# Reading a nanobody interface, substitution by substitution

The target is phosphoheptose isomerase from *Mycobacterium tuberculosis*.

Target sequence: MCTARTAEEIFVETIAVKTRILNDRVLLEAARAIGDRLIAGYRAGARVFMCGNGGSAADAQHFAAELTGHLIFDRPPLGAEALHANSSHLTAVANDYDYDTVFARALEGSARPGDTLFAISTSGNSMSVLRAAKTARELGVTVVAMTGESGGQLAEFADFLINVPSRDTGRIQESHIVFIHAISEHVEHALFAPRQ

Starting nanobody, numbered sequentially along the chain: EVQLVESGGGLVQPGRSLTLSCAASGSIIRFFGMGWYRQAPGKQRELVAAILNDYKYYADSVKGRFTISRDNAKNSIYLQMNSLRPEDTALYYCARVIFSGERARYWGQGTQVTVSS

Backbone model:
């Protein structure tokens, strides 16, 4: 399709997608379950990793910053790492091996059983993300897949799936960031909200 | 990796009840979707019941007769099967379920349920 959409049309569609999410009890329960898993993990000393390409790399590092920084409370950092963020690693591994292994190799060097990987791919078919998810399963790392409607091949490796009900990359990424914020708020509140 | 072991199957008369158990080891299951599948002779495996947090799913053929539950302290799920019918005869499997993809992982070996006079 070559027809440009207006900003109004894009806002109409993002609202429609978010309305579909709001009416999807399974997706909302998955987000809560993911948050609960992260809370238990952090209490046990686990870390959280995230990977994606392009706009999903931006989402990955945004998410890491929510955890290492803070949202609501002045609190200690939580262990989190976006696997694309070391550009020396990224370029060296892509040059010396191939790009498909850049996230998997970073994960293998850092992750331990009980950690969690957020594997972010709007199509669910990005090879570098698939390789990271496969490696995560071999390492005993919980896999959270964040995708578009179909889940793609990535769904096959997931322990949790957030599959946004859209096939449009922009609409999917807009919804992924909403889930990222919701999960981040849930985790921060559970771990650091004042008692009483 | 999680390992799932089903138990509680057997031969029962129509109208009777059974409780299936699925014990998990190697991973804490309380955060994940879990479910029961069954496969009758000559048929494809079908999802019978599933649980995620407080959300429960039941296939239409078993609604009102079967109840899924979870005991997080025992790292186990259960399927209470009441008012059993001959068509409930199948090999019953426990699995980790991803609802949004309707996918199952980490199958157990299964436990046979046979309902006949």
């Amino acid at each position: 399709m070559c027809t440009a959409r207006t900003a109004e049309e894009i806002f109409v569609e993002t609202i429609a997608v978010k309305t579909r999410i709001l009416n999807d009890r399974v997706l909302l329960e998955a987000a809560r379950a993911i948050g609960d898993r992260l809370i238990a993990g952090y209490r046990a000393g686990a870390r959280v990793f995230m990977c994606g390409n392009g706009g999903s790399a931006a989402d990955a590092q945004h998410f890491a910053a929510e955890l290492t920084g803070h949202l609501i409370f002045d609190r200690p950092p939580l262990g989190a790492e976006a696997l694309h963020a070391n550009s020396s690693h990224l370029t060296a591994v892509a040059n010396d091996y191939d790009y498909d292994t850049v996230f998997a190799r970073a994960l293998e060097g850092s992750a331990r059983p009980g950690d969690t990987l957020f594997a972010i791919s709007t199509s669910g078919n990005s090879m570098s993300v698939l390789r990271a998810a496969k490696t995560a399963r071999e390492l005993g790392v919980t896999v959270v897949a964040m995708t578009g409607e179909s889940g793609g091949q990535l769904a096959e490796f997931a322990d949790f799936l957030i599959n946004v009900p859209s096939r449009d990359t922009g609409r999917i990424q807009e919804s992924h960031i909403v889930f990222i914020h919701a999960i981040s708020e849930h985790v921060e509140h559970a771990l650091f909200a004042p008692r009483q | 990796e999680v390992q799932l072991v089903e138990s509680g199957g057997g031969l029962v008369q129509p109208g009777r009840s059974l409780t299936l158990s699925c014990a998990a080891s190697g991973s804490i299951i309380r955060f994940f979707g879990m479910g029961w599948y069954r496969q009758a002779p000559g048929k494809q495996r079908e999802l019978v019941a599933a649980i995620l947090n407080d959300y429960k799913y039941y296939a239409d053929s078993v609604k009102g007769r079967f109840t899924i539950s979870r005991d997080n302290a025992k790292n186990s799920i259960y399927l209470q099967m009441n008012s059993l019918r001959p068509e409930d005869t199948a090999l019953y499997y426990c699995a980790r379920v991803i609802f949004s993809g309707e996918r199952a992982r980490y199958w157990g070996q299964g436990t046979q349920v046979t309902v006949s006079s």

Every structure and binding outcome here is computed, and none is measured.

## F32Y

Is F32Y a neutral change as far as binding goes? Yes, it is predicted to be about neutral. The binder's Phe32, in CDR1, rests against target Asp159 and Phe160, while tyrosine keeps only the Phe160 contact. Binder Arg105 gains contacts with target Ala158 and Asp159 as binder Ile98 loses them, so the shifts may cancel. The starting design stays.

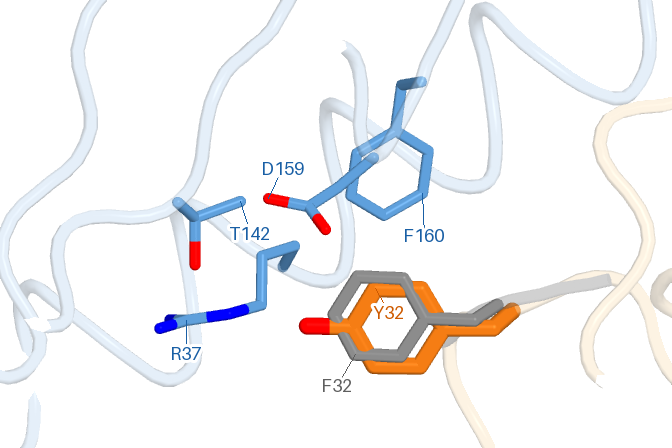
F32Y beside target Arg37, Asp159 and Phe160, with the old side chain gray, the new one orange and target residues blue. These views use one predicted model apiece and draw its polar contacts as dashes; some don't hold up in repeat predictions, and the text doesn't count them.

## F31Q and R105D

Does binding go up, go down or stay flat after F31Q and R105D? Down, in the prediction, and the variant cannot be placed reliably on the target.

Phe31 in CDR1 normally covers target Asp36, Arg37 and Ala40, a helical surface that polar glutamine may fit less well. Arg105 in CDR3 lies against target Glu156, which could repel an aspartate. Either substitution could be responsible, and neither is kept.

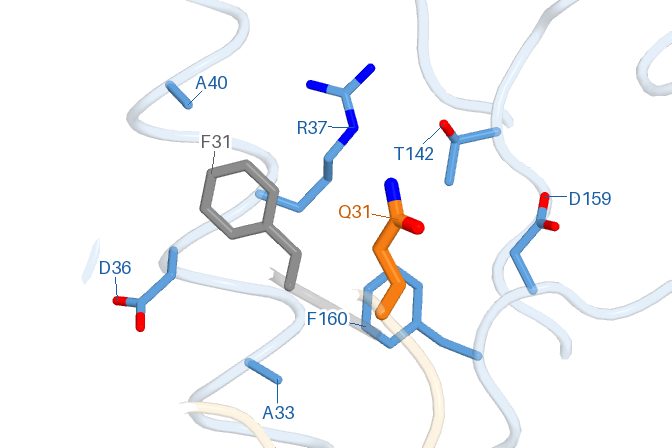
F31Q with target Asp36, Arg37, Ala40 and Phe160.

## Y55D

With Y55D, is binding tightened or loosened? Loosened, the prediction suggests. Tyr55 in CDR2 leans on target Arg25 and Val26. The variant's position is uncertain, but a short, charged aspartate probably cannot replace a broad ring against valine, even with an arginine nearby. Tyr55 stays.

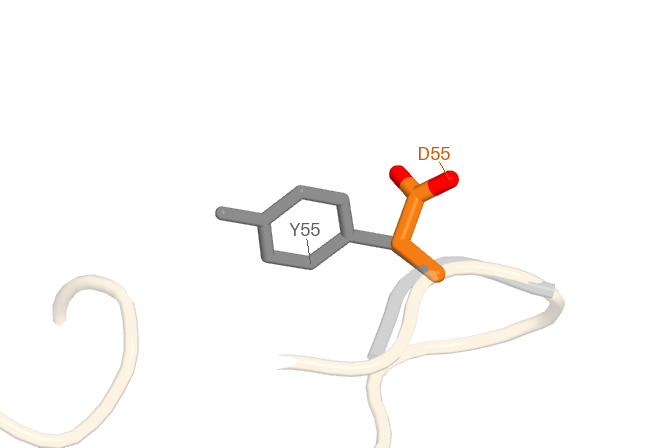
Y55D, with the old binder laid onto the new pose and no target residue close enough to draw.

## R105V

Is R105V neutral for binding? No, it is predicted to be detrimental. Binder Arg105 sits near the like-charged target Arg137, so removing it might seem helpful. Yet it also lies along target Glu156 and hydrogen-bonds to that residue's backbone, which a valine side chain cannot do. That loss plausibly outweighs any relief from repulsion. No dependable pose emerges, and arginine stays.

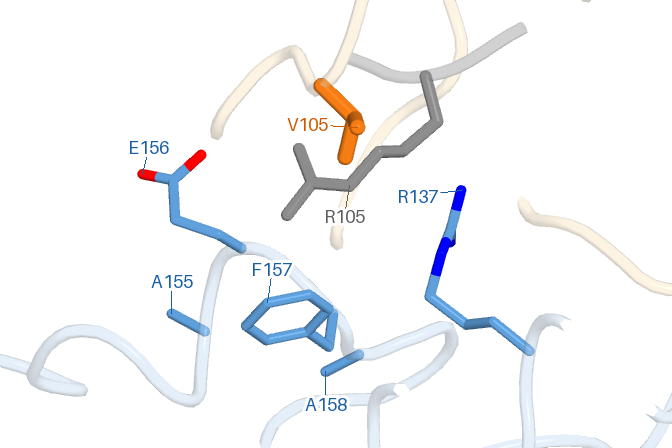
R105V near target Arg137, Glu156 and Ala158.

## Y55F and R105Y

Up, down or flat: where does binding go after Y55F and R105Y? Down, as modelled, with no settled binding arrangement. Phenylalanine preserves the ring that meets target Arg25 and Val26, whereas tyrosine removes the positive charge beside target Glu156. The latter is the bigger chemical change, but the effects cannot be separated. Both are dropped.

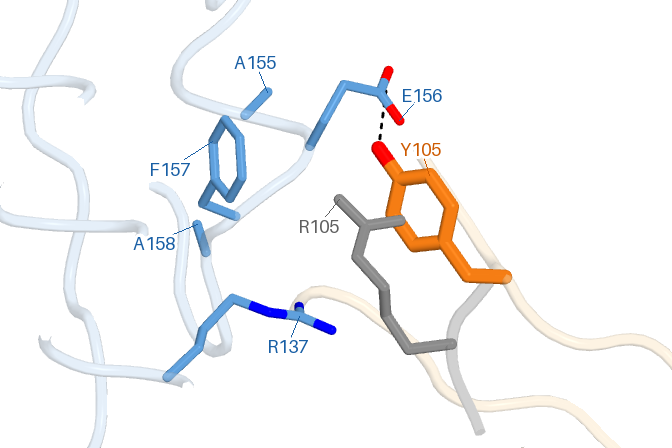
R105Y near target Arg137, Glu156 and Ala158.

## F32Y and G101L

With F32Y and G101L, is the hold on the target tighter or looser? Slightly tighter, by prediction. Gly101 in CDR3 has no steady contact, while leucine reaches target Leu161, a natural hydrophobic partner. Binder Tyr32 touches target Phe160 and hydrogen-bonds to target Arg37.

Since F32Y alone changes little, leucine is the likelier source of the gain, perhaps helped by the tyrosine. This variant becomes the best design so far.

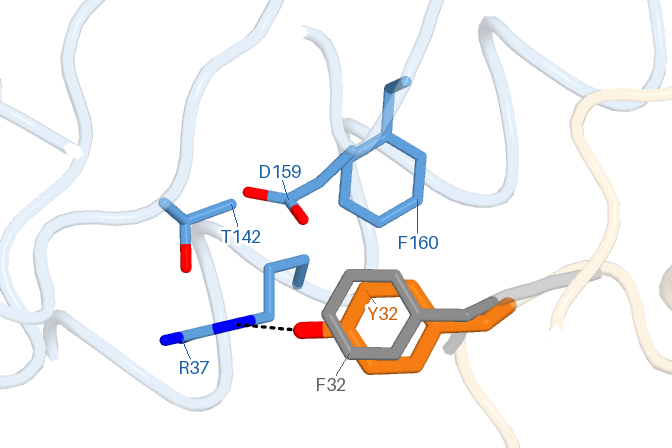
F32Y among target Arg37, Thr142, Asp159 and Phe160.

## Y32I and L52Y

Are Y32I and L52Y neutral together? No, predicted binding is far worse, and the pose is unreliable. Isoleucine removes the ring that meets target Phe160 and the hydroxyl that bonds to target Arg37. In CDR2, Leu52 fits against target Glu29, where a bulkier tyrosine may crowd the helix. Either could explain the loss, and both are discarded.

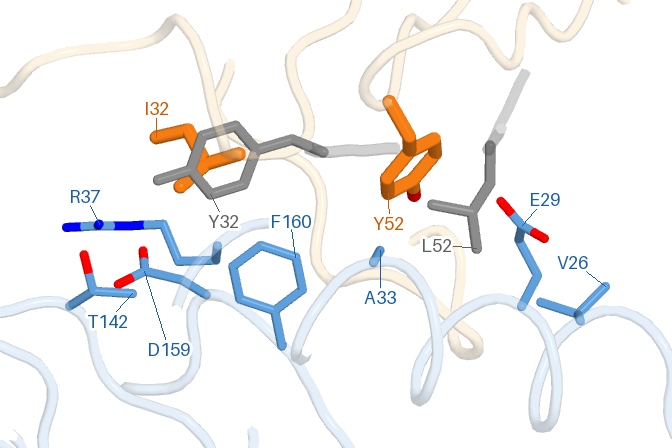
Y32I and L52Y with target Glu29, Ala33, Arg37 and Phe160.

## I28T

Does binding rise, fall or hold level after I28T? It is predicted to rise. Neither isoleucine nor the smaller, more polar threonine makes steady contact with the target from this CDR1 position, so the contacts do not explain the gain. Thr28 joins the best design so far.

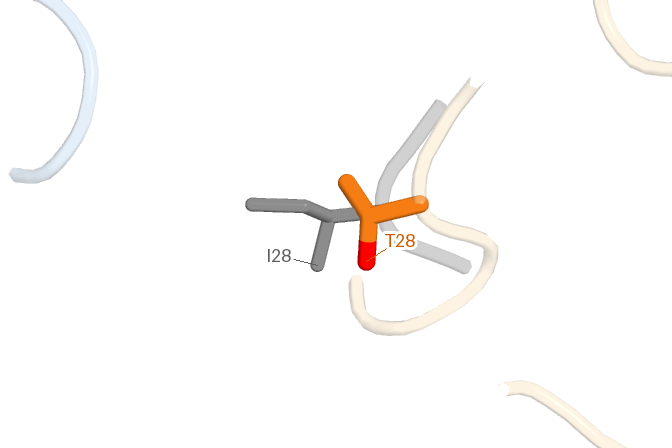
I28T, with no target residue near enough to show.

## I29L and R105H

Do I29L and R105H tighten binding or loosen it? They loosen it greatly in the prediction, leaving no trustworthy pose. Binder Ile29, in CDR1, has no steady target contact. In the best design so far, binder Arg105 forms a salt bridge with target Asp159 and a hydrogen bond to the backbone of target Ala158.

Histidine, shorter and mostly uncharged, probably cannot do both, though I29L may also contribute. Neither is kept.

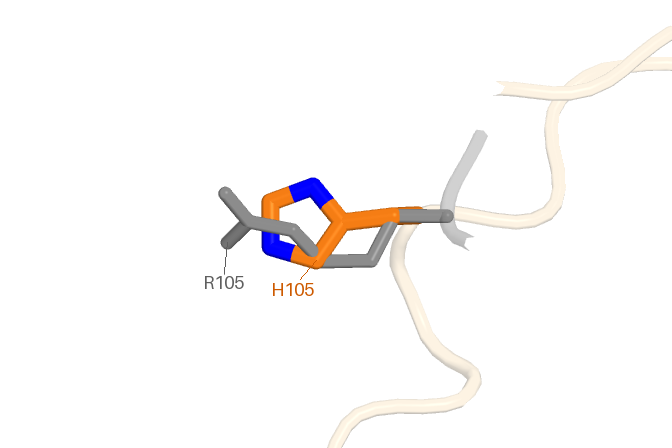
R105H, with the old binder overlaid on the new pose and no target residue within drawing range.

## R105Q

Is R105Q a neutral substitution? No, it is computed to be detrimental. Glutamine keeps the hydrogen bond to the backbone of target Ala158 but loses the salt bridge to target Asp159. Gains elsewhere, including a salt bridge from binder Asp54 to target Arg32, do not make up the difference. This suggests that hydrogen bonding alone is not enough here, and arginine stays.

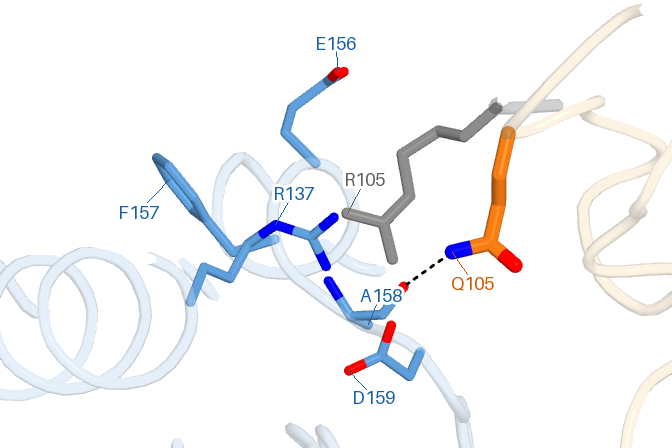
R105Q beside target Arg137, Ala158 and Asp159.

## L101Y and R103Y

Is binding up, down or flat after L101Y and R103Y? About flat, as modelled. In CDR3, Tyr101 keeps leucine's contact with target Leu161 and trades target Ser150 for Ala155. Binder Tyr103 replaces arginine's salt bridge to target Glu156 with packing and a backbone hydrogen bond there. These look like even exchanges, and neither is carried forward.

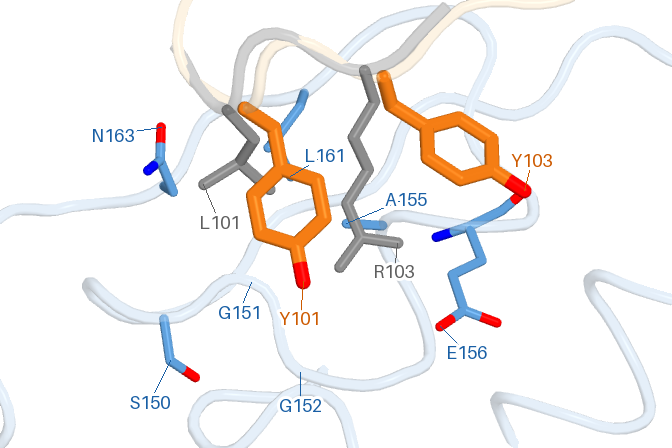
L101Y and R103Y with target Ser150, Ala155, Glu156 and Leu161.

## I98W and R105K

With I98W and R105K, is binding tightened or loosened? Much loosened, the prediction says, and the binder's placement is uncertain. Ile98 in CDR3 nestles against target Asp159, Phe160 and Leu161, where tryptophan may be too large. Lysine keeps the charge of binder Arg105 but lacks its forked hydrogen-bonding tip. The blame cannot be divided, and both are dropped.

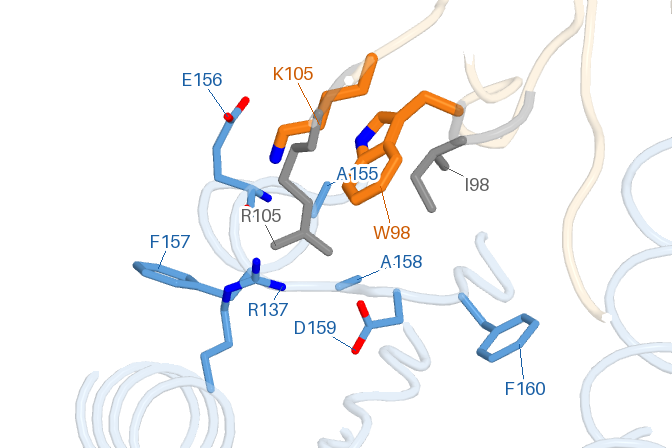
I98W and R105K with target Arg137, Ala158, Asp159 and Phe160.

## R105L

Does R105L leave binding unchanged? No, it is predicted to be highly detrimental, with no reliable pose. A leucine side chain can neither pair with target Asp159 nor hydrogen-bond to the backbone of target Ala158. As with valine, a hydrophobic group seems poorly suited to this polar site. Arginine stays.

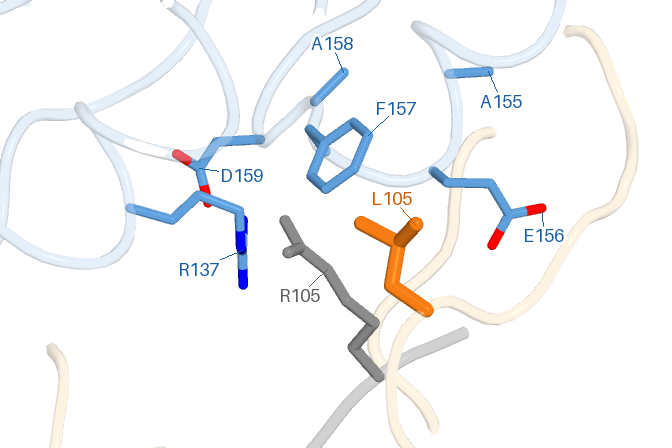
R105L near target Glu156, Ala158 and Asp159.

## F99L and E102L

Up, down or flat: how does binding fare after F99L and E102L? Up, by prediction. In CDR3, Leu99 touches target Val26 as phenylalanine does, and position 102 has no steady contact before or after. Elsewhere, binder Asp54 gains a salt bridge to target Arg32, and binder Ile98 reaches target Ala158.

The loop may settle more comfortably, but neither substitution can be credited alone. Both enter the best design so far.

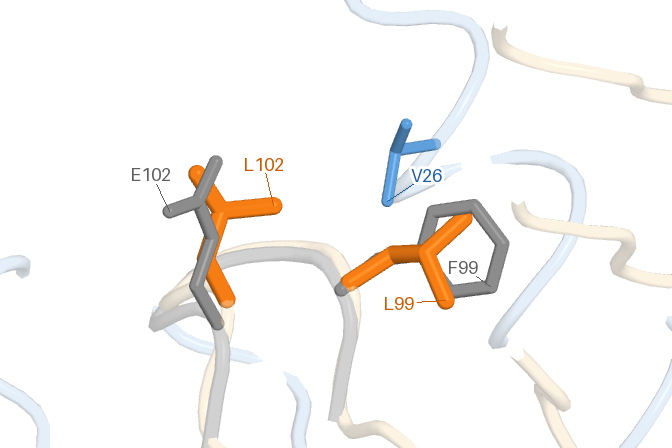
F99L and E102L with target Val26.

## Y32L and R105Y

Is binding tighter or looser with Y32L and R105Y? Far looser, as computed. Binder Leu32 still meets target Phe160. Binder Tyr105 rests on target Glu156 but gives up arginine's bonds to target Ala158 and Asp159. That loss fits the other results at position 105, although removing the ring at 32 may cost something too. Neither is kept.

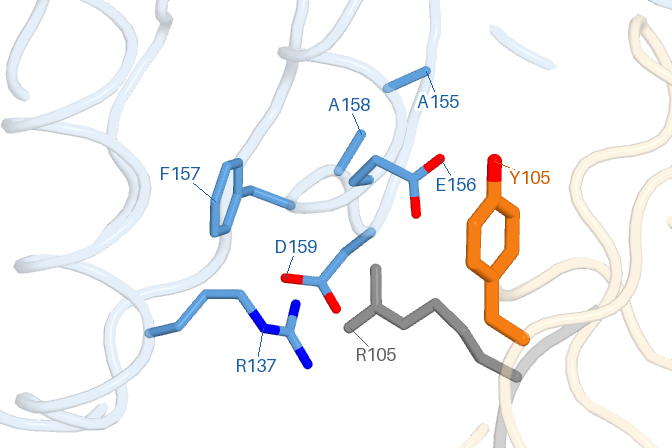
R105Y beside target Glu156, Ala158 and Asp159.

## Y57K

Is Y57K neutral as far as binding goes? No, it is predicted to be slightly beneficial. Neither side chain at this CDR2 position touches the target steadily, so the effect is probably indirect. Binder Tyr55 adds a contact with target Glu29, and binder Arg103 with target Ala155. Lys57 is kept.

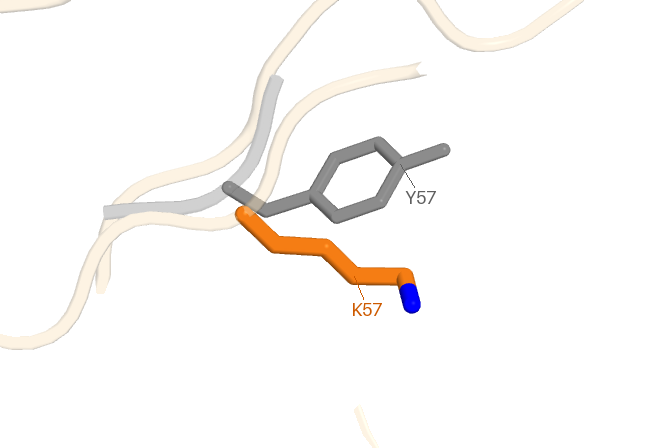
Y57K, with no target residue close enough to appear.

## What this target wants from a binder

The best design overall carries I28T, F32Y, Y57K, F99L, G101L and E102L. It is predicted to bind far better than the start, with a confidently modelled interface.

Final sequence: EVQLVESGGGLVQPGRSLTLSCAASGSTIRFYGMGWYRQAPGKQRELVAAILNDYKKYADSVKGRFTISRDNAKNSIYLQMNSLRPEDTALYYCARVILSLLRARYWGQGTQVTVSS

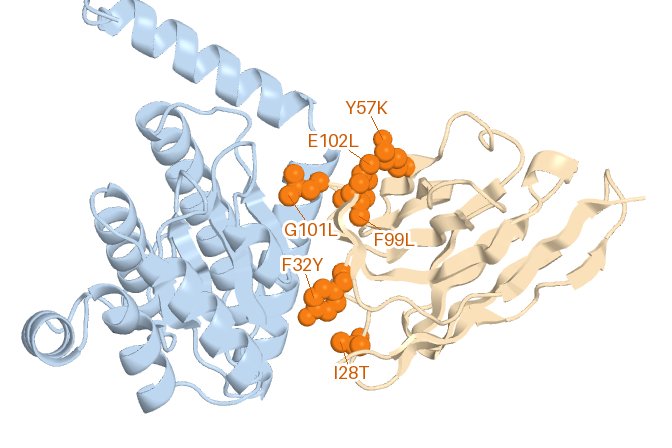
The whole final complex, with the target pale blue, the binder pale orange and side chains that differ from the start as orange spheres.

The predictions most clearly favor arginine at binder position 105, pairing with target Asp159 and bonding to the backbone of target Glu156 and Ala158. Every variant that replaces it fares worse, despite its closeness to target Arg137. Other polar links, never tested by substitution, join binder Asn53, Asp54, Arg96, Ser100 and Tyr106 to target Glu29, Arg32, Asp159, Asn163 and Arg137, respectively.

For packing, the favored design places aromatic Phe31 and Tyr55 on the target's helical surface and Tyr32 on target Phe160. Medium-sized hydrophobic side chains complete the fit: binder Leu52 on target Glu29, binder Leu99 on target Val26, and binder Ile98 and Leu101 on target Leu161. Tyrosine at 101 is also tolerated alongside R103Y.

The predictions argue against replacing binder Arg105 or putting aspartate at 55. Less firmly, because these substitutions come only in pairs, they discourage removing the rings at 31 and 32 or adding bulky ones at 52 and 98.